# Substitutions in a minibinder against a short chain dehydrogenase

The target is a short chain dehydrogenase family protein from Mycobacterium avium complex.

Target sequence: MKSVFITGAGSGMGREGAKLFHAKGWRVGAVDRNDDGLTTLQQELGGDRLWTRAVDVTDKAALDGALADFCSGNAGGGLDMMWNNAGVGESGWFEDVPYDAAMRLVDVNYKAVLTGAYGALPYLKKTPAA

Starting binder: SSSSTLLALIVFRDGDDIPMASVVEDEDGNFEIYIDGPPRDDDDERDELREELREIFDRYKGDDN

Here is the predicted structure of the unmutated complex.
């Protein structure tokens, strides 16, 4: 059984990705900082092959812990796919975008995307059982 | 960049390789999926992934989001 870990999986493109891979028979790890979307995802897909946790991807320790915990439930302790969404945006004129919102955009869309990719690498490198 | 926007970075196992798919939105609003990794003789799984990703992102863009 193949496995995927998806960030931002409570809404939007991440949620659609979670549903797609779940329908393909994969084990899906779905994280989002907003627990409400994860709860409705569980209600829609059921508990089979779906693992969820409320995680802010800018918290590297929490993301690493969620990856470790999800992967520990996979055969061989590995991972087949790491899907990092860069889905936050701010619109408006520069003068109207708060500094903290602009900095969070960078943290989520670029830093956390790379942190997730590199954090998943040890699990992606594990050899599946022959 | 004003010419492309990164929407997702997906790292996945493909045989003995670990390629990376980058999903971007170009300046015309089209989605492009770039898969960076060693070429393979049989790319059916990568082609299927590319089409699935395009379908997901096209559907999401087609919604008023």
């Amino acid at each position: 059984m193949k496995s995927v870990f998806i960030t931002g999986a409570g809404s939007g493109m991440g949620r659609e990705g979670a549903k797609l891979f779940h329908a393909k028979g994969w084990r899906v790890g779905a994280v989002d900082r907003n627990d409400d979307g994860l709860t409705t995802l569980q209600q829609e897909l059921g508990g089979d092959r779906l693992w969820t946790r409320a995680v802010d991807v800018t918290d590297k320790a929490a993301l690493d812990g969620a990856l470790a915990d999800f992967c520990s439930g996979n055969a061989g302790g590995g991972l087949d796919m790491m899907w990092n969404n860069a889905g936050v945006g701010e619109s408006g004129w520069f003068e109207d975008v708060p500094y903290d919102a602009a900095m969070r955009l960078v943290d989520v869309n670029y830093k956390a995307v790379l942190t997730g990719a590199y954090g998943a690498l040890p699990y992606l490198k594990k050899t599946p059982a022959a | 960049s004003s010419s492309s926007t990164l929407l997702a970075l997906i790292v996945f196992r493909d045989g003995d390789d670990i390629p990376m798919a980058s999903v971007v939105e170009d300046e015309d609003g089209n989605f492009e999926i770039y898969i960076d990794g060693p070429p393979r003789d049989d790319d059916d799984e990568r082609d299927e992934l590319r089409e699935e990703l395009r379908e997901i992102f096209d559907r999401y863009k087609g919604d008023d989001n």

All structures and outcomes here come from computation, not from experiment.

## 1. L7Y/E52W/Y60V

L7Y/E52W/Y60V is predicted to be neutral, so the starting binder remains the working design. On the binder's first strand, Y7 keeps the backbone hydrogen bond to target A86 and adds contact with M13. On its helix, W52 trades a salt bridge with target K24 for packing against L20, F21, K24 and W26, while V60 meets target M13 and E16 instead of G12 and M13. Gains and losses may cancel.

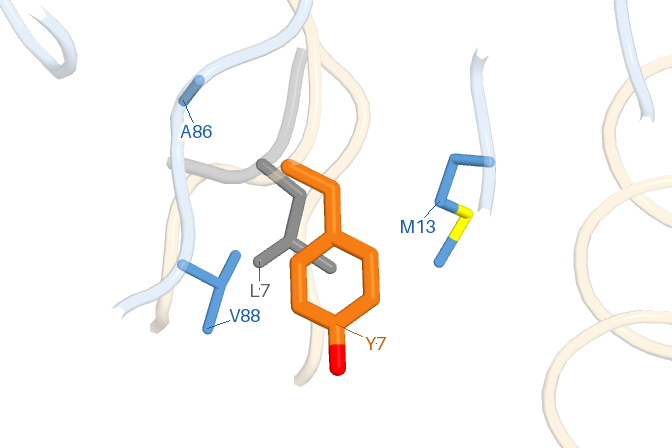
L7Y beside target M13, A86 and V88, with the old side chain gray, the new one orange and target residues blue. The close-ups each come from a single predicted structure, whose polar contacts are dashed; the discussion ignores those that don't recur across predictions.

## 2. I10Y

I10Y alone is predicted to be severely damaging. I10, on the first strand, rests against target M81 and W83. The variant cannot be placed reliably on the target, so its contacts are unknown, but a large ring with a polar tip probably fits poorly where a compact hydrophobic side chain sat.

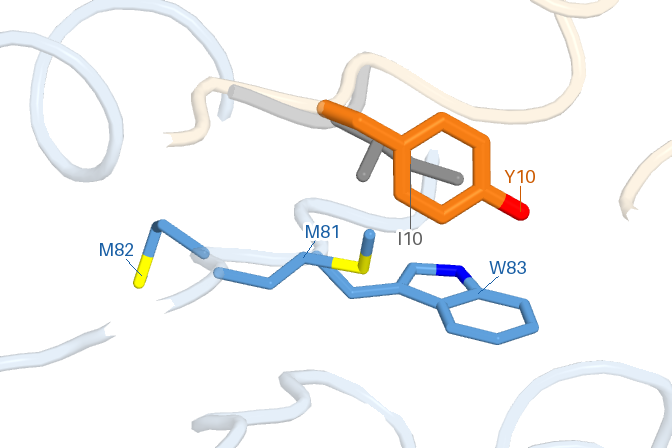
I10Y with target M81, M82 and W83.

## 3. E52D

E52D is a predicted gain and becomes the working design. Aspartate, one methylene shorter, keeps the salt bridge to target K24 and now also packs against L20 and K24. Binder A8 gains contact with target W83 as binder F57 loses it, and binder E55 reaches target L20. The shorter acid may let the helix settle more snugly without sacrificing the charge pair.

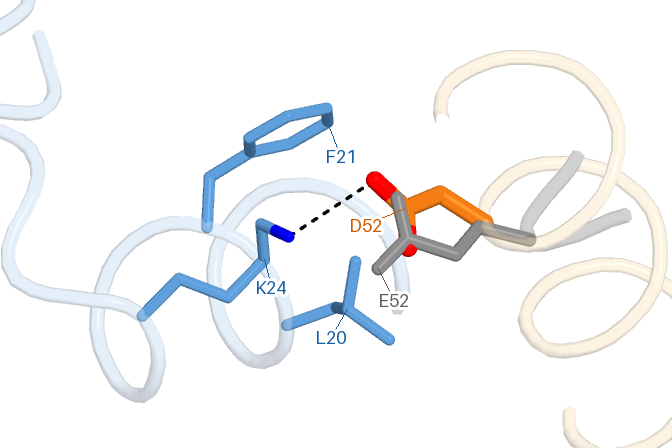
E52D with target L20, F21 and K24.

## 4. L7V/V11K/E45D

L7V/V11K/E45D ranks lower and is dropped. V7 keeps the leucine's contacts. K11 retains the backbone bond to target M82 and contact with A117 but loses L124, and binder I18 loses target L121. On the helix, D45 gives up a salt bridge to target K2. A charge in the hydrophobic site of V11 is a plausible cause, though it is not isolated here.

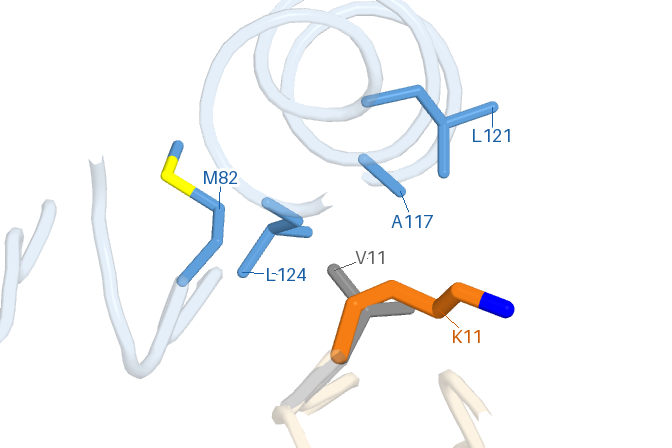
V11K with target M82, A117, L121 and L124.

## 5. L49D/I56L/Y60T

L49D/I56L/Y60T is a large predicted loss, with no dependable model of the complex. All three lie on the binder's helix. In the working design, L49 grazes target F21 and M81, I56 nestles among target M13, E16, G17, L20 and W83, and Y60 covers target G12 and M13. A charge near hydrophobic residues, altered branching or a smaller side chain could each disturb this face.

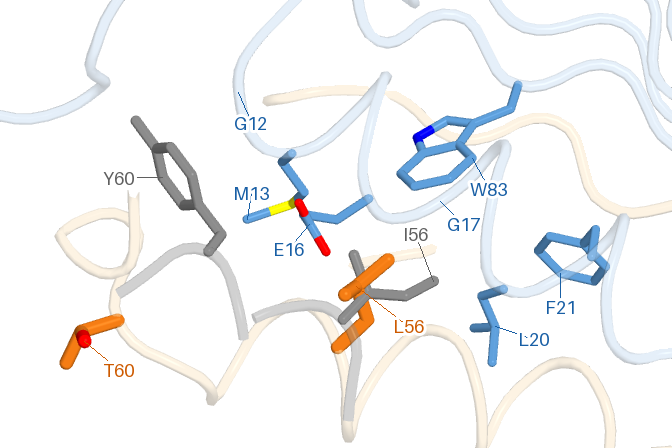
I56L and Y60T with target G12, M13, E16, G17, L20, F21 and W83.

## 6. I10R/R13L/R59W

I10R/R13L/R59W ranks far lower, and its placement is uncertain. Binder R13 normally forms a salt bridge with target D80 and hydrogen bonds to the backbone of L124 and K126, which a leucine side chain cannot do. R10 brings charge to the position facing target M81 and W83, and W59 replaces an arginine lying against target E16. Either strand substitution could explain the loss.

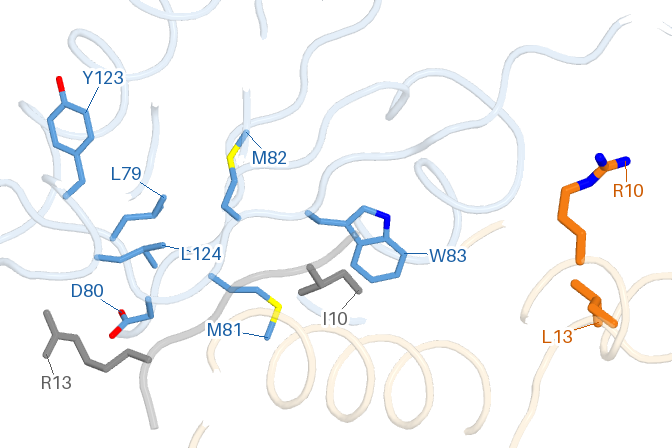
R13L and I10R laid onto the earlier design's pose, with target L79, D80, M81, M82, W83, Y123 and L124.

## 7. L9F/F12Y/I18V

L9F/F12Y/I18V is predicted to be deleterious. F9 keeps its bonds to target N84 and contact with V113 while adding A117, and Y12 stays against target M81. On the second strand, the smaller V18 holds target L121 and L124 but loses K125. That may matter, but with contacts also gained elsewhere, the cause is unclear.

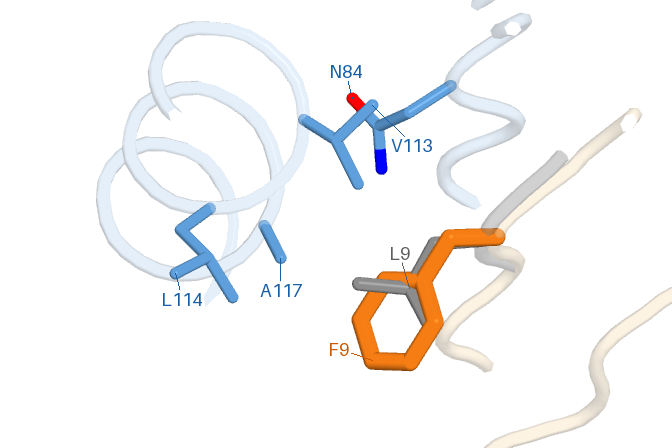
L9F with target N84, V113, L114 and A117.

## 8. D52F/E55Q/F57I

D52F/E55Q/F57I is predicted to be tolerated, and the working design stays as it is. F52 lies against target L20, F21 and K24, but the salt bridges from binder D52 and E48 to target K24 both disappear. Q55 still meets target L20, while I57 only brushes target M13. As in design 1, aromatic packing may offset lost charge pairing.

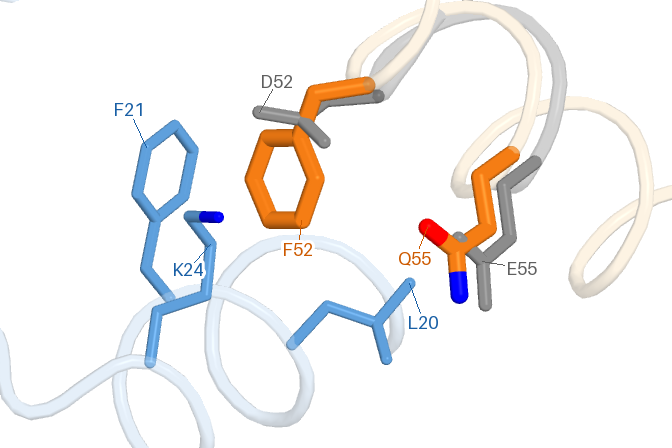
D52F and E55Q with target L20, F21 and K24.

## 9. I10L/V11M/E45W

A large predicted loss follows from I10L/V11M/E45W. L10 keeps target W83 but loses M81, M11 adds target L121 to the valine's contacts, and W45 forfeits the salt bridge to target K2. Isoleucine and valine are beta-branched and favor strands, so replacing both may harm the strand's shape as well as its fit.

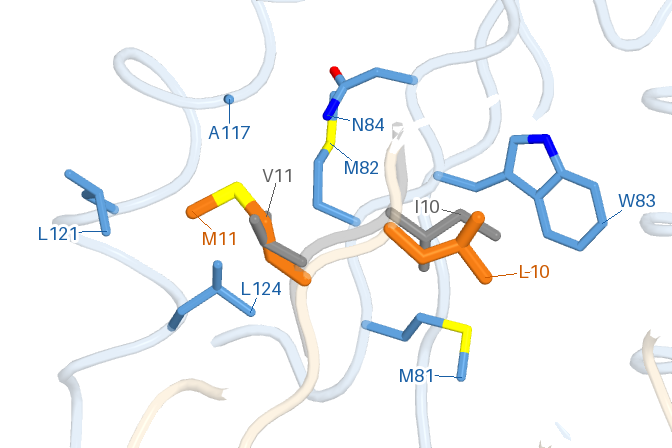
V11M and I10L with target M81, M82, W83, N84, A117, L121 and L124.

## 10. A8S/I10F/R13N

A8S/I10F/R13N is predicted to be strongly deleterious, and no trustworthy binding arrangement emerges. Serine adds polarity where binder A8 touched target W83, and phenylalanine puts a ring at position 10, much as in design 2. Asparagine lacks the charge and reach that let binder R13 link target D80 with L124 and K126. All three may contribute.

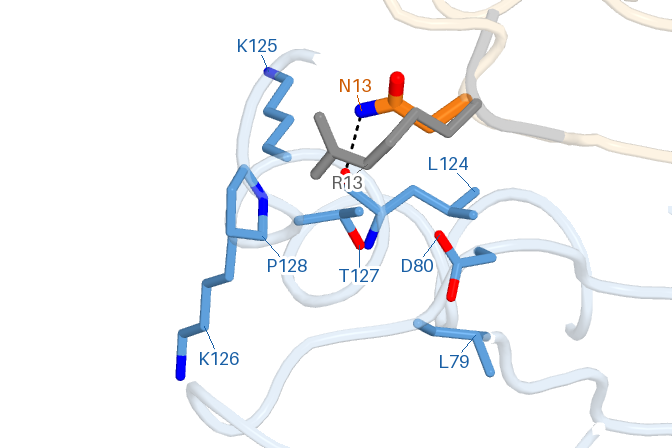
R13N with target L79, D80 and L124 through P128.

## 11. L9Q/F31L/D64N

L9Q/F31L/D64N is predicted to be beneficial, and all three substitutions join the working design. Q9 keeps the leucine's hydrogen bonds to target N84 and its contact with V113, so this position apparently need not be hydrophobic. Binder positions 31, on the third strand, and 64, in a loop, make no lasting target contact before or after. The contacts do not explain the gain.

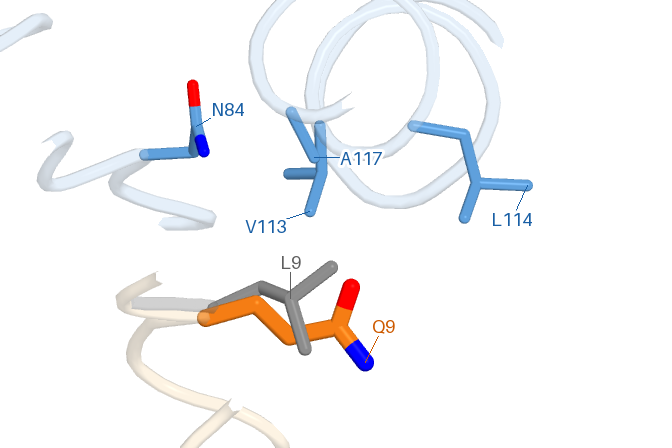
L9Q with target N84, V113, L114 and A117.

## 12. S3G

S3G is predicted to be neutral and is not kept. Neither serine nor glycine at this loop position near the binder's N terminus consistently touches the target, which fits the unchanged ranking.

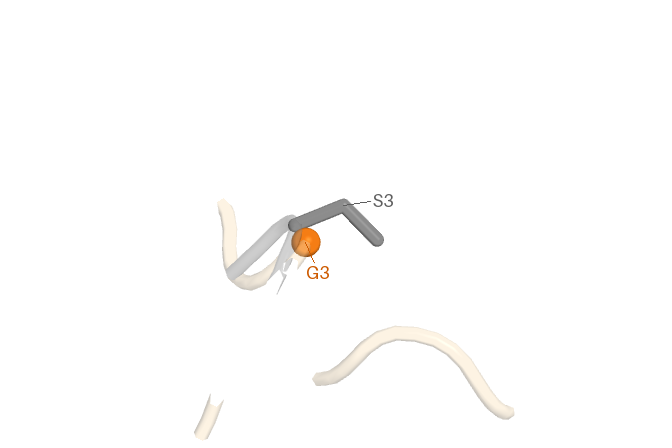
S3G, with no target residue close enough to draw.

## 13. L49V/E55F/R59E

L49V/E55F/R59E is predicted to be damaging. Shortening binder L49 to valine leaves only a glancing contact with target M81, while F55 meets target L20 as the glutamate did. R59 lay against target E16, and E59 now puts a negative charge beside that acid. Repulsion is a reasonable explanation, perhaps along with the thinner packing.

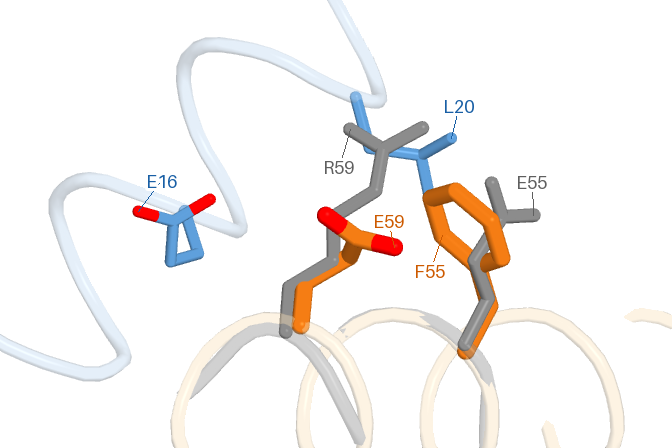
R59E and E55F with target E16 and L20.

## 14. Q9E/R13E/L53M

Q9E/R13E/L53M ranks far lower. E13 keeps the backbone pairing with target D80, but the salt bridge becomes a meeting of like charges, and the bonds to the target backbone at L79, L124 and K126 vanish. E9 loses a hydrogen bond to target N84, while M53 touches target F21 as well as W83. Charge reversal at 13 is the likeliest cause, though it is not tested alone.

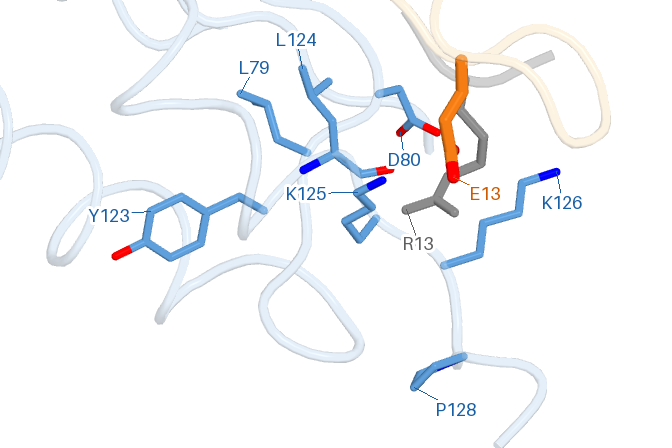
R13E with target L79, D80, Y123, L124, K125, K126 and P128.

## 15. P19A/M20T/D41E

P19A/M20T/D41E is predicted to be advantageous and is carried forward. Binder M20 only skimmed target A117, and none of the new residues holds a target contact. Binder E45 and L49 even lose their respective salt bridge and packing with target K2 and M81, so contacts do not account for the gain. Removing a proline and adding a threonine might suit the binder's second strand, where both sit; position 41 is in a loop.

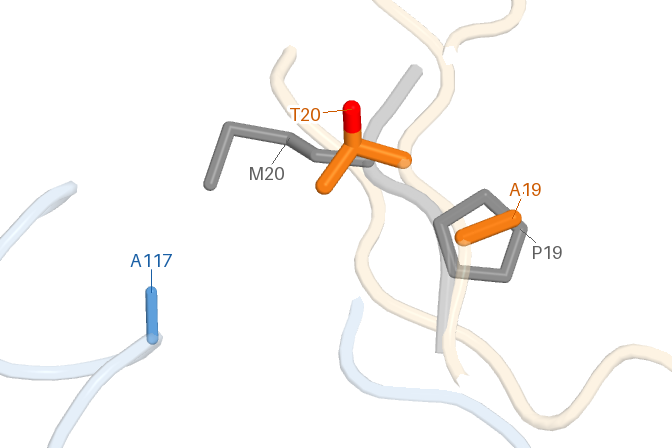
M20T and P19A with target A117.

## 16. S3G/I33V/D63A

S3G/I33V/D63A ranks about level with the working design and is not adopted. Binder positions 3 and 63 are in loops and 33 is on the third strand, all without stable target contacts in either version. Binder F57 picks up target M13, to no evident benefit.

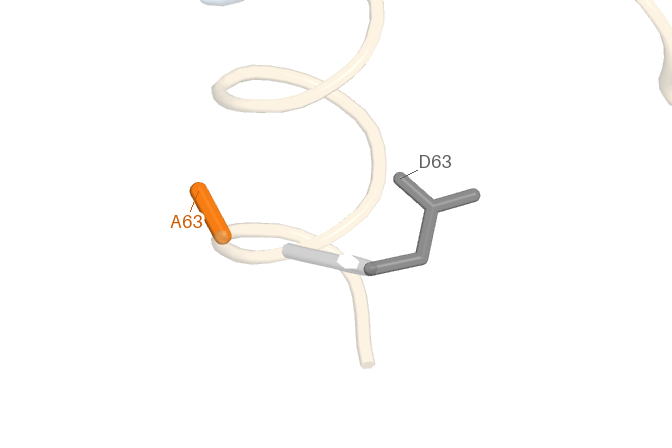
D63A, with the old binder laid onto the new pose and no target residue near enough to draw.

## 17. S4E/Q9D/R59A

S4E/Q9D/R59A is predicted to be tolerated, leaving the working design unchanged. Loop residue E4 stays off the interface, D9 preserves the glutamine's contacts with target N84 and V113, and A59 still touches target E16. Set beside design 13, this suggests that position 59 can do without a positive charge, even if a negative one may be unwelcome.

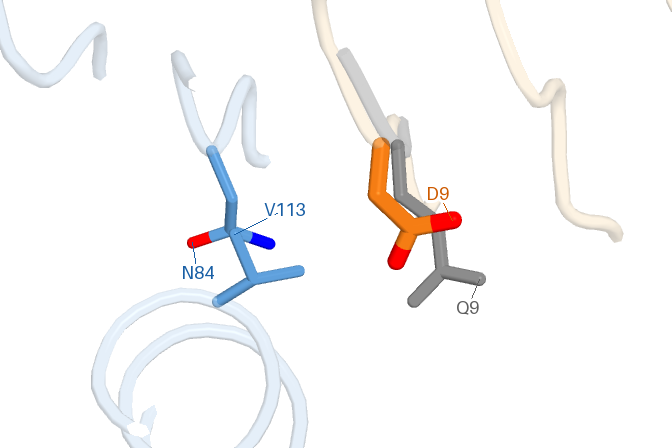
Q9D with target N84 and V113.

## 18. F12Y/L49F/Y60K

F12Y/L49F/Y60K is predicted to be severely damaging. Y12 keeps target M81 and F49 packs more fully against target F21 and M81, but K60 loses the tyrosine's hold on target G12 and M13. Binder L6, L7 and A8 also lose packing against target A86, M13 and W83, respectively. Y60K may be responsible, although F12Y also appears in the lower-ranked design 7.

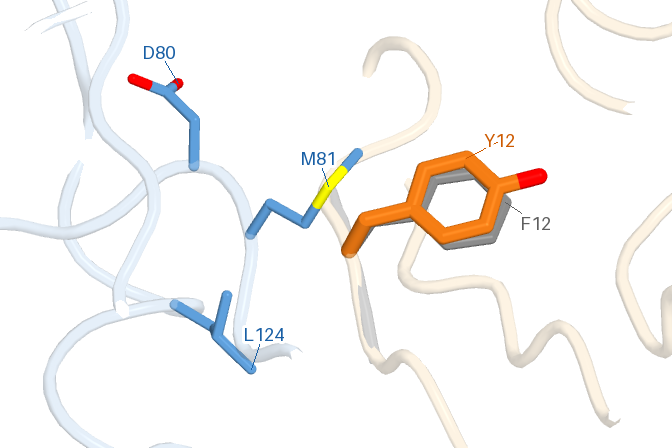
F12Y with target D80, M81 and L124.

## 19. E45D

E45D alone is predicted to be neutral and is not kept. This helix position has already lost its salt bridge to target K2 in the working design, and neither acid makes a persistent target contact, so shortening it probably has little to disturb.

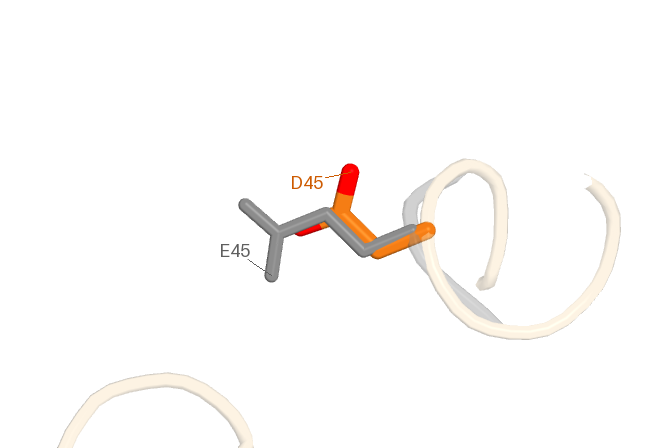
E45D, with no target residue within drawing range.

## What the predictions favor

The best design overall is design 15, which carries L9Q/P19A/M20T/F31L/D41E/E52D/D64N. It ranks far higher than the start, and its interface is predicted with confidence.

Final binder: SSSSTLLAQIVFRDGDDIATASVVEDEDGNLEIYIDGPPREDDDERDELREDLREIFDRYKGDNN

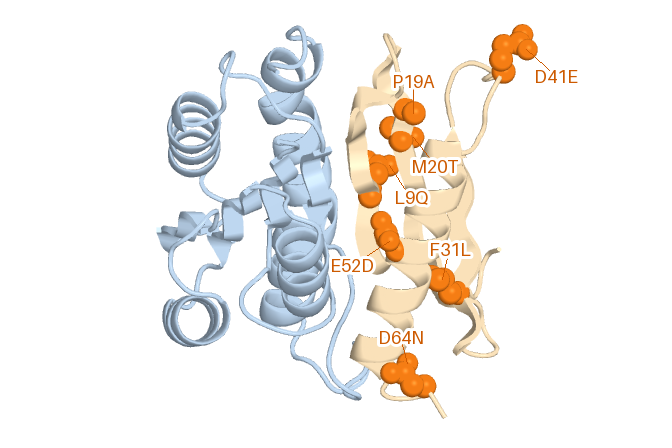
The final complex, with the target pale blue, the binder pale orange and side chains that differ from the start as orange spheres.

The predictions favor a binder strand whose positions 7, 9, 11 and 13 pair with the backbone of target A86, N84, M82 and D80. Keep isoleucine at 10, against target M81 and W83: every design replacing it ranks far lower, though only I10Y is isolated. On evidence from combined substitutions, also keep a small hydrophobic V11 against target A117 and L124, and a long, positive R13 reaching target D80 and the backbone of L124 and K126. Binder F12 and I18 are safest left alone, while position 9 accepts polar side chains.

On the binder's helix, the favored arrangement has hydrophobic L53 and I56 against target W83, a short acid at 52 paired with target K24, and a residue at 60 that can pack against target M13. Substitutions with no direct contact can also improve predicted binding. Avoid rings at 10, charge at 10 or 11, lysine at 60, and acids at 13 or 59, where they face target D80 and E16.